A methionine projects from a helix at the heart of this site, with the nanobody's framework and CDR3 both resting against it. It belongs to our target, a formyltransferase domain-containing protein from Campylobacter.

Target sequence: MNEVKEIFVSIGRDDINESMGSLLSCGVIDSMDIMALVSAIENRYKKSLDAQFITRDSFESFEAIKDMIDRAFGS

Starting nanobody: QLQLVESGGGLVQAGGSMRLSCAASGSVRNAAMGWHRQAPGKQRELVAAIKGDFTYYDDSVKGRFTISRDNTKNTVYLQMNSLKVEDTAVYYCARREFVGYRLVAYWGQGTQVTVSS

Structure prediction before any mutation:
Amino acid sequence: MNEVKEIFVSIGRDDINESMGSLLSCGVIDSMDIMALVSAIENRYKKSLDAQFITRDSFESFEAIKDMIDRAFGS
Amino acid sequence: QLQLVESGGGLVQAGGSMRLSCAASGSVRNAAMGWHRQAPGKQRELVAAIKGDFTYYDDSVKGRFTISRDNTKNTVYLQMNSLKVEDTAVYYCARREFVGYRLVAYWGQGTQVTVSS
């Protein structure tokens, strides 16, 4: 989970923490935040994030984001 | 089908200024629009984004680059000032929007920006 926190901090969202859920559903983050998150993830892992993984469910929590990264990059 | 066409790139001296344009075939009013860049041998990176009245900038360009939008022309701009050699890249306009449960991205073909020392 530290890695997901670092990613949020890197896009200027140090206000978001691992205890939060429903990030997209409750409007805590929006499509612009997701644009920035995708870029930050791709640059951190030096891999392209396939569009099939970029879904509403993938961005609802730190756990969801971590699971998406694991599924996309095989970690 | 949504089309994004970038223009305004070229060669510029370090310290100079340049404005990029992204003409969209549809409304840009409430869309998440962004400028990405890709330097040779590097991953594509988000430089600036705009949605509604909110903007985002990468730390490397804050204070130098300004993203803006003209809703009547369906065009998004990137004003680049105090350019550095490190800003040399192909600049891509992108749009992200939800289509059902997916966040779909649309990309332009890119415009080259070369900053000479």
């Amino acid at each position: 989970m530290n890695e997901v926190k670092e990613i949020f901090v890197s896009i200027g969202r140090d206000d978001i923490n691992e205890s939060m859920g429903s990030l997209l559903s409750c409007g805590v983050i929006d499509s612009m935040d997701i644009m920035a998150l995708v870029s930050a993830i791709e640059n951190r892992y030096k891999k392209s994030l396939d569009a099939q993984f970029i879904t509403r469910d993938s961005f609802e929590s730190f756990e969801a984001i971590k699971d998406m990264i694991d599924r996309a990059f095989g970690s | 089908q949504l089309q994004l066409v970038e223009s305004g790139g070229g060669l510029v001296q370090a310290g100079g200024s340049m404005r990029l344009s992204c003409a969209a075939s549809g409304s840009v009013r409430n869309a998440a629009m962004g400028w990405h860049r890709q330097a040779p041998g590097k991953q594509r990176e988000l430089v600036a984004a705009i949605k509604g009245d909110f903007t985002y900038y990468d730390d490397s360009v804050k204070g130098r680059f300004t993203i803006s939008r003209d809703n009547t022309k369906n065009t998004v701009y990137l004003q680049m000032n105090s350019l550095k050699v490190e800003d040399t890249a192909v600049y891509y306009c992108a749009r992200r929007e939800f289509v059902g449960y997916r966040l779909v991205a649309y990309w332009g073909q890119g415009t080259q920006v070369t900053v000479s020392s």

That residue is target Met35, and it meets binder His36, Leu46 and Arg96. One helical turn away, target Met32 faces CDR1 and CDR2, while CDR3 runs along the target from Ala51 to Arg56. Numbering is sequential along each chain and follows no antibody scheme. All structures and outcomes here are computed, and only experiments could confirm them.

## Variant 1: R96L

R96L is predicted to underperform the starting design. In CDR3, Arg96 lies against target Met35. Leucine might seem a natural partner for methionine, but it is shorter, branched and uncharged, and no reliable pose emerges to show which difference matters.

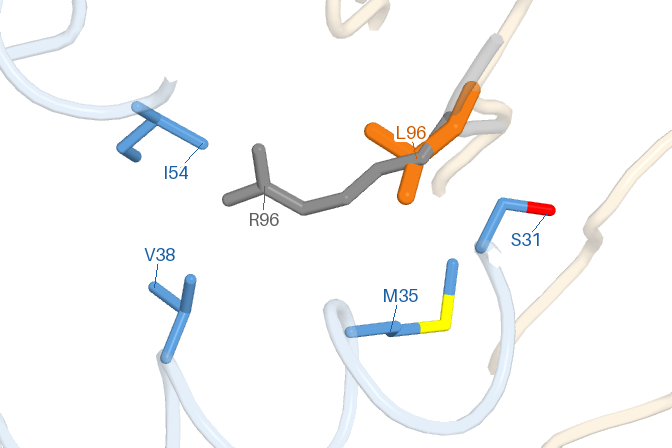
R96L is laid onto the earlier pose, with the old side chain gray, the new one orange, and target Ser31, Met35, Val38 and Ile54 blue. Dashes in these pictures mark polar contacts in a single prediction; only those that persist from model to model count as bonds in the text.

## Variant 2: G34P/F98Y/L103H

With G34P/F98Y/L103H, predicted binding suffers. Binder Gly34 grazes target Met35, Phe98 rests on target Leu24 and Arg56, and Leu103 contacts target Ile34 and pairs backbones with Ile54. The variant cannot be placed confidently. Polar groups may suit these greasy contacts poorly, or proline may strain CDR1.

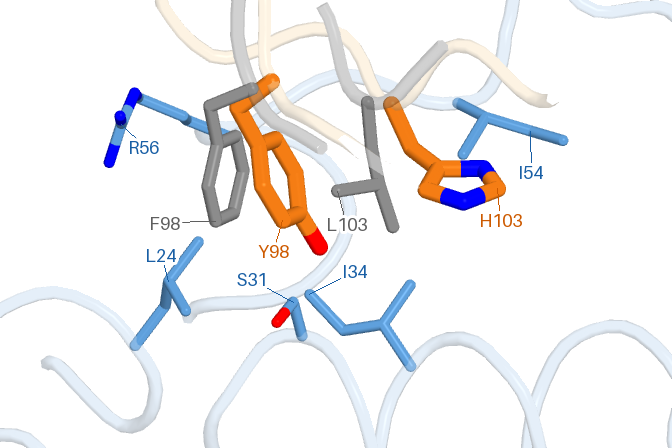
F98Y and L103H are overlaid on the earlier pose near target Leu24, Ile34, Ile54 and Arg56.

## Variant 3: F98W/R102N

F98W/R102N makes predicted binding much stronger and becomes the current lead. Binder Trp98 keeps the contacts with target Leu24 and Arg56 and also reaches Ile34 and Thr55. Asn102 only brushes the target, giving up arginine's hydrogen bond to the Ala51 backbone and its packing against Gln52. The broader indole ring is the likelier source of the gain, though the changes arrive together.

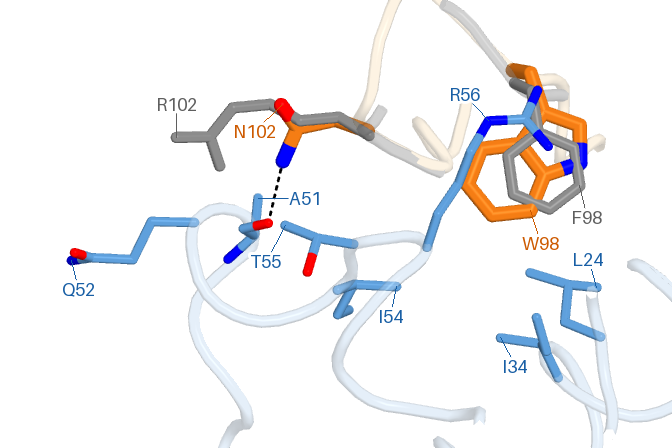
F98W and R102N appear with target Leu24, Ile34, Ala51, Gln52, Thr55 and Arg56.

## Variant 4: R96Q/N102L

Carrying R96Q/N102L, the nanobody is expected to bind more loosely than the current lead. Gln96 still meets target Met35, Leu102 settles on target Gln52, and binder Lys51 gains a hydrogen bond to target Ser31. However, binder Ala32 leaves target Ser31 and Met32, and binder His36 leaves Met35. That lost helix packing may outweigh the additions.

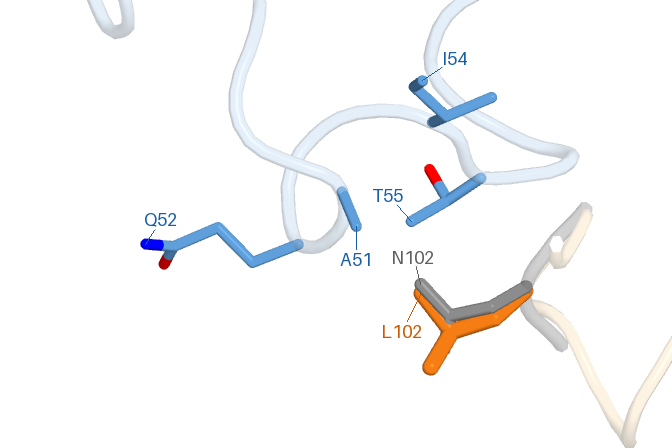
N102L is shown beside target Ala51, Gln52, Ile54 and Thr55.

## Variant 5: Y101D

Y101D is predicted to outperform the current lead by a wide margin, and is carried forward. Binder Tyr101 lies against target Arg56, their backbones joined by a hydrogen bond. Aspartate preserves that bond and forms a salt bridge with the arginine, so charge complementarity plausibly explains the gain.

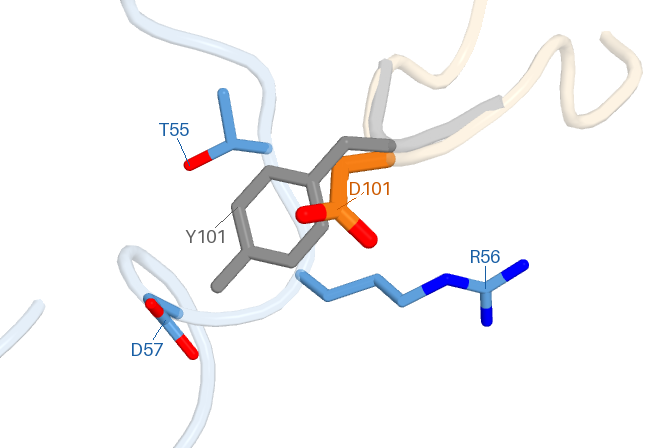
Y101D is shown with target Thr55, Arg56 and Asp57.

## Variant 6: A49V

With A49V, modelled binding suffers badly. Ala49 in CDR2 sets its methyl group against target Met32. Valine yields no dependable pose, perhaps because there is no room here for a branched side chain.

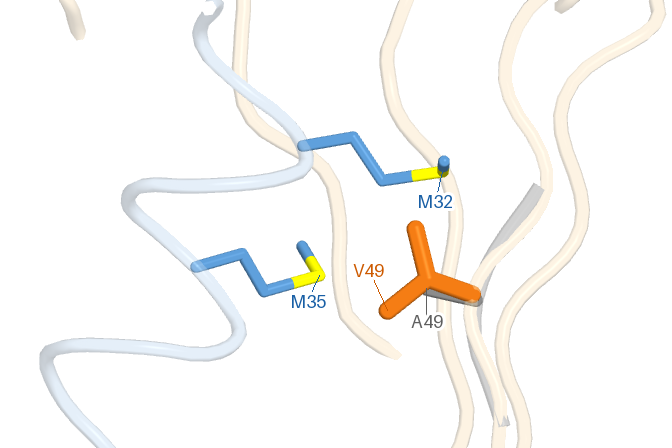
A49V is superimposed on the earlier pose beside target Met32 and Met35.

## Variant 7: R96F

R96F makes computed binding much weaker. The ring still touches target Met35, but binder Ala32, His36 and Trp98 lose their respective contacts with target Ser31, Met35 and Thr55. As with the glutamine variant, the local contact survives while others slip, suggesting that arginine helps seat the surrounding surface.

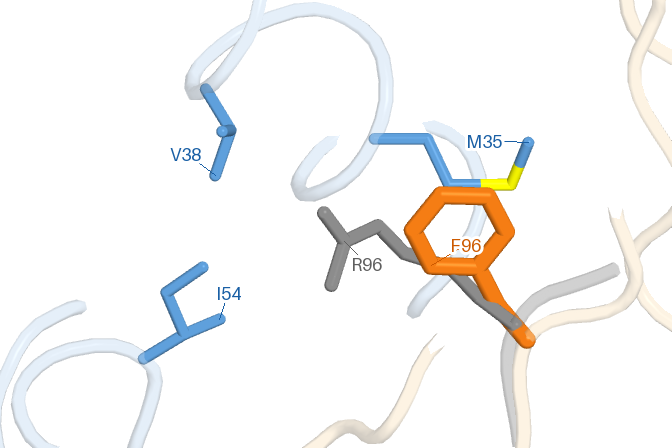
R96F appears with target Met35, Val38 and Ile54.

## Variant 8: A49V/K51P/R95E

The A49V/K51P/R95E variant is predicted to bind far more loosely, and its placement is uncertain. Proline removes the binder lysine that pairs with target Asp30 and leans on Met32, while glutamate reverses a CDR3 charge at the fringe of target Met35. Since A49V is costly alone, the share of the other changes is unknown.

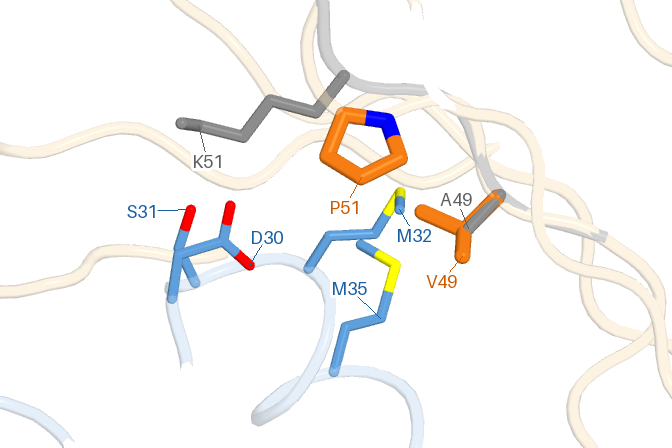
K51P and A49V are laid onto the earlier pose near target Asp30, Ser31, Met32 and Met35.

## Variant 9: W98D/N102L

W98D/N102L underperforms the current lead in the prediction. Binder Asp98 makes a salt bridge to target Arg56 but surrenders tryptophan's broad packing. Leu102 loses the hydrogen bond that Asn102 makes to the target Ala51 backbone in the current lead. Binder Arg96 and Leu103 pick up hydrophobic contacts, apparently too little to compensate.

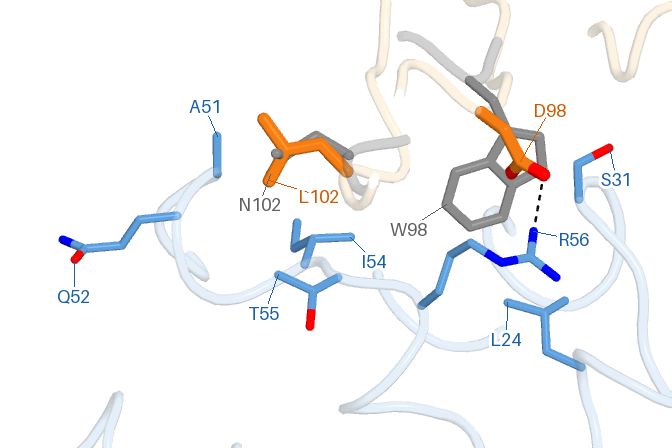
W98D and N102L are shown with target Leu24, Ala51, Gln52, Thr55 and Arg56.

## Variant 10: K51N/W98Y/N102M

Under K51N/W98Y/N102M, predicted binding suffers severely, and no convincing pose is found. The binder loses the charge facing target Asp30, the indole over target Leu24 and Ile34, and the amide beside target Ala51. Any of these could contribute.

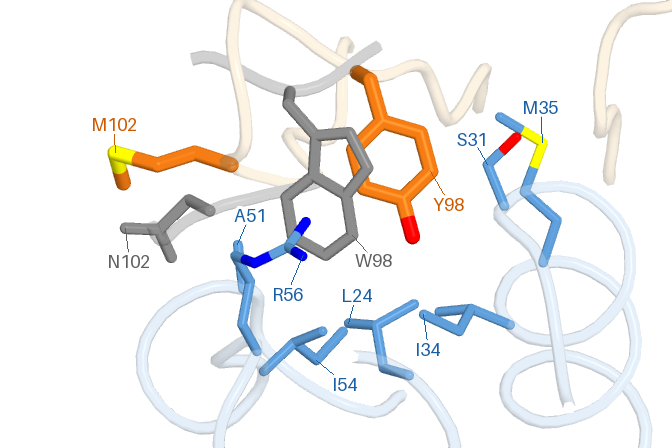
W98Y and N102M appear with target Leu24, Ile34, Ala51, Ile54 and Arg56.

## Variant 11: K51R/F54G/R96Y

K51R/F54G/R96Y makes expected binding weaker. Binder Arg51 retains the salt bridge to target Asp30, and position 54 only skims target Met32 before and after. Tyr96 contacts target Met35, as Leu103 now does, but binder His36 and Leu46 come away from it, and Ala32 leaves target Ser31. This echoes earlier replacements of Arg96, although that change is not isolated here.

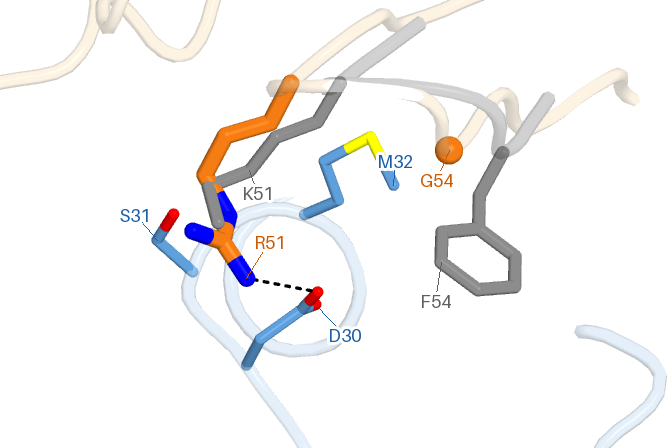
K51R and F54G are shown near target Asp30, Ser31 and Met32.

## Variant 12: K51I

With K51I, the nanobody is predicted to bind much more loosely and has no well-defined pose. Binder Lys51 offers a hydrocarbon stem to target Met32 and a positive tip to Asp30. Isoleucine supplies only branched hydrocarbon, which suggests that reach and charge matter here.

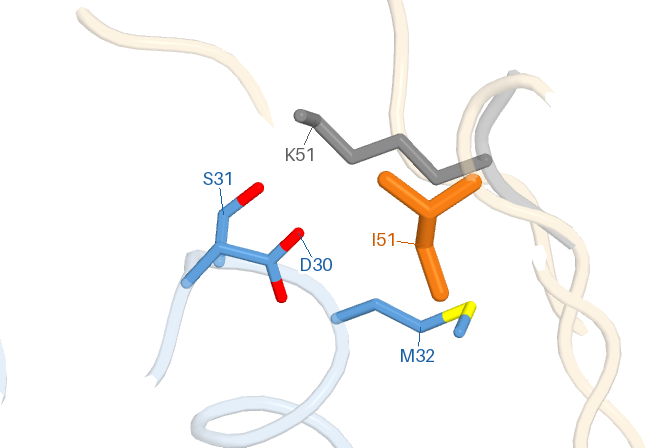
K51I is overlaid on the earlier pose beside target Asp30, Ser31 and Met32.

## Variant 13: A94Y/W98H/N102W

A94Y/W98H/N102W falls far short of the current lead in computed binding. Tyrosine adds bulk where binder Ala94 just reaches target Met35, histidine shrinks the ring over target Leu24 and Ile34, and tryptophan replaces the asparagine bonded to target Ala51. Without a trustworthy pose, crowding and lost packing remain guesses.

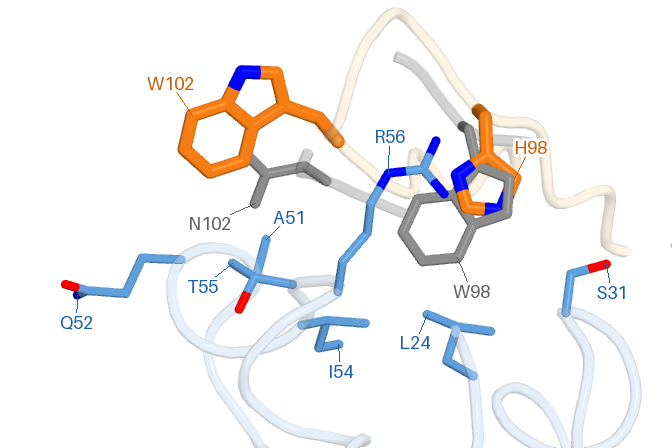
W98H and N102W are laid onto the earlier pose near target Leu24, Ala51, Gln52, Thr55 and Arg56.

## Variant 14: M33R/R96L/N102Y

With M33R/R96L/N102Y, modelled binding suffers heavily and the pose is unresolved. Binder Met33 has only glancing contact with target Met35, so arginine there may instead disturb the nanobody's own core. R96L has already fared poorly alone, and tyrosine may forfeit the bond to target Ala51.

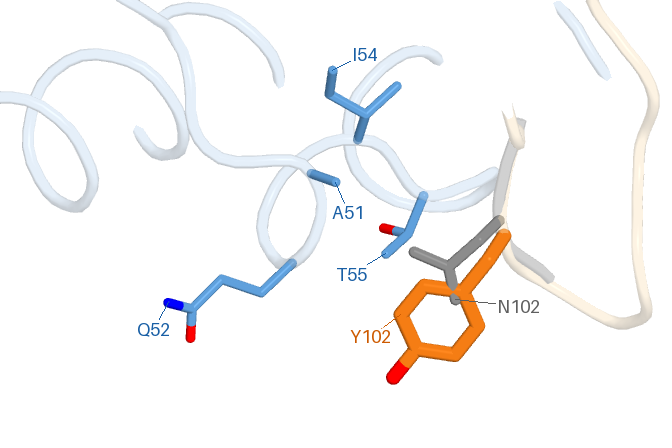
N102Y appears beside target Ala51, Gln52, Ile54 and Thr55.

## Variant 15: F54G/Y56Q/N102H

F54G/Y56Q/N102H makes predicted binding stronger, and all three changes enter the current lead. In CDR2, Gln56 trades tyrosine's contact with target Ile11 for packing on Met32 and a hydrogen bond to Asp33. Binder His102 bonds to the backbone of target Gln52 instead of Ala51, and rests against Gln52 and Thr55. Binder Gly54 stays marginal. Both new polar side chains combine packing with a hydrogen bond, which may explain the gain, though neither is tested alone.

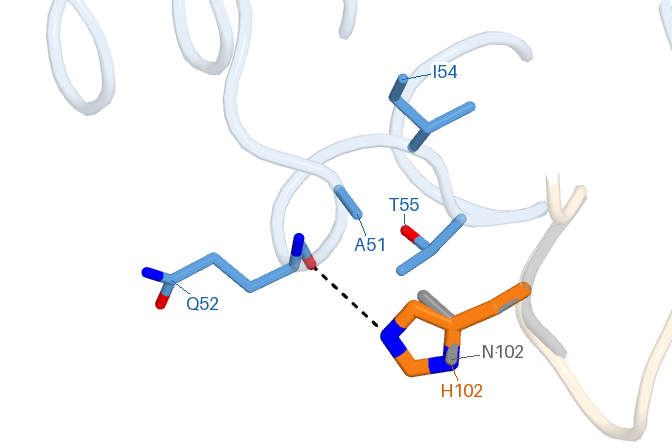
N102H is shown with target Ala51, Gln52, Ile54 and Thr55.

## Variant 16: W98Y

The W98Y variant is expected to bind far more loosely than the current lead. Binder Tyr98 holds on to target Arg56 but loses Leu24, Ile34 and Thr55. Binder Lys51 also loses its salt bridge to target Asp30, and Asp101 its packing on Arg56, while binder Arg96 and Leu103 gain contacts. This single change argues that the indole spans the patch in a way a phenol cannot.

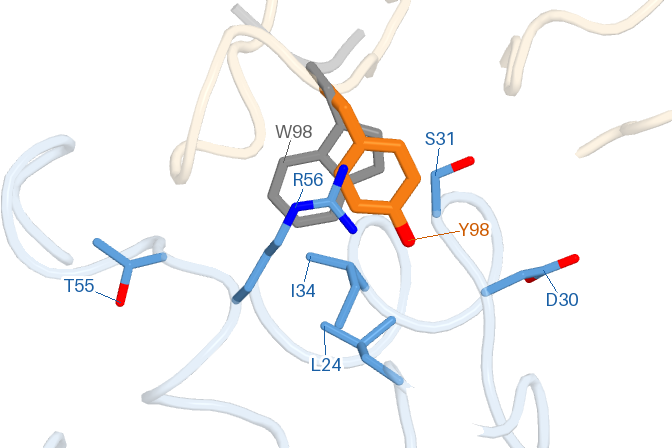
W98Y appears with target Leu24, Asp30, Ile34, Thr55 and Arg56.

## What this target wants

The best design overall is variant 15, which carries F54G/Y56Q/F98W/Y101D/R102H relative to the start and is predicted to bind far better, with a confidently modelled interface.

Final sequence: QLQLVESGGGLVQAGGSMRLSCAASGSVRNAAMGWHRQAPGKQRELVAAIKGDGTQYDDSVKGRFTISRDNTKNTVYLQMNSLKVEDTAVYYCARREWVGDHLVAYWGQGTQVTVSS

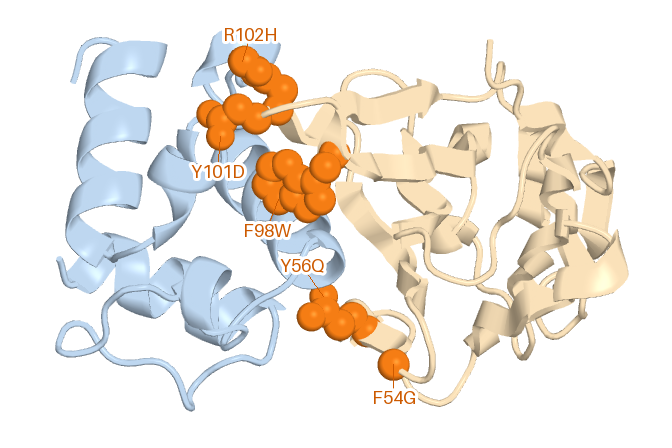
The final complex shows the target in pale blue and the binder in pale orange, with side chains that differ from the start as orange spheres.

In CDR3, the predictions favor tryptophan at 98, covering target Leu24, Ile34, Thr55 and Arg56, and aspartate at 101 beside that arginine. The aspartate's salt bridge appears when it is introduced, although the final model shows only packing and the backbone bond. Histidine fits at binder position 102, with less direct evidence, and Leu103 maintains the backbone pairing with target Ile54.

Along the target helix, they favor a small alanine at binder position 49 against Met32, a long positive side chain at 51 facing Asp30, and arginine at 96 on Met35. Glutamine at binder position 56 adds a polar link to target Asp33.

They disfavor smaller rings or an acid at binder position 98, valine at 49, loss of charge at 51, and every replacement tried for Arg96. New contacts do not appear to pay when binder Ala32 and His36 lose their hold on the helix that carries the two methionines.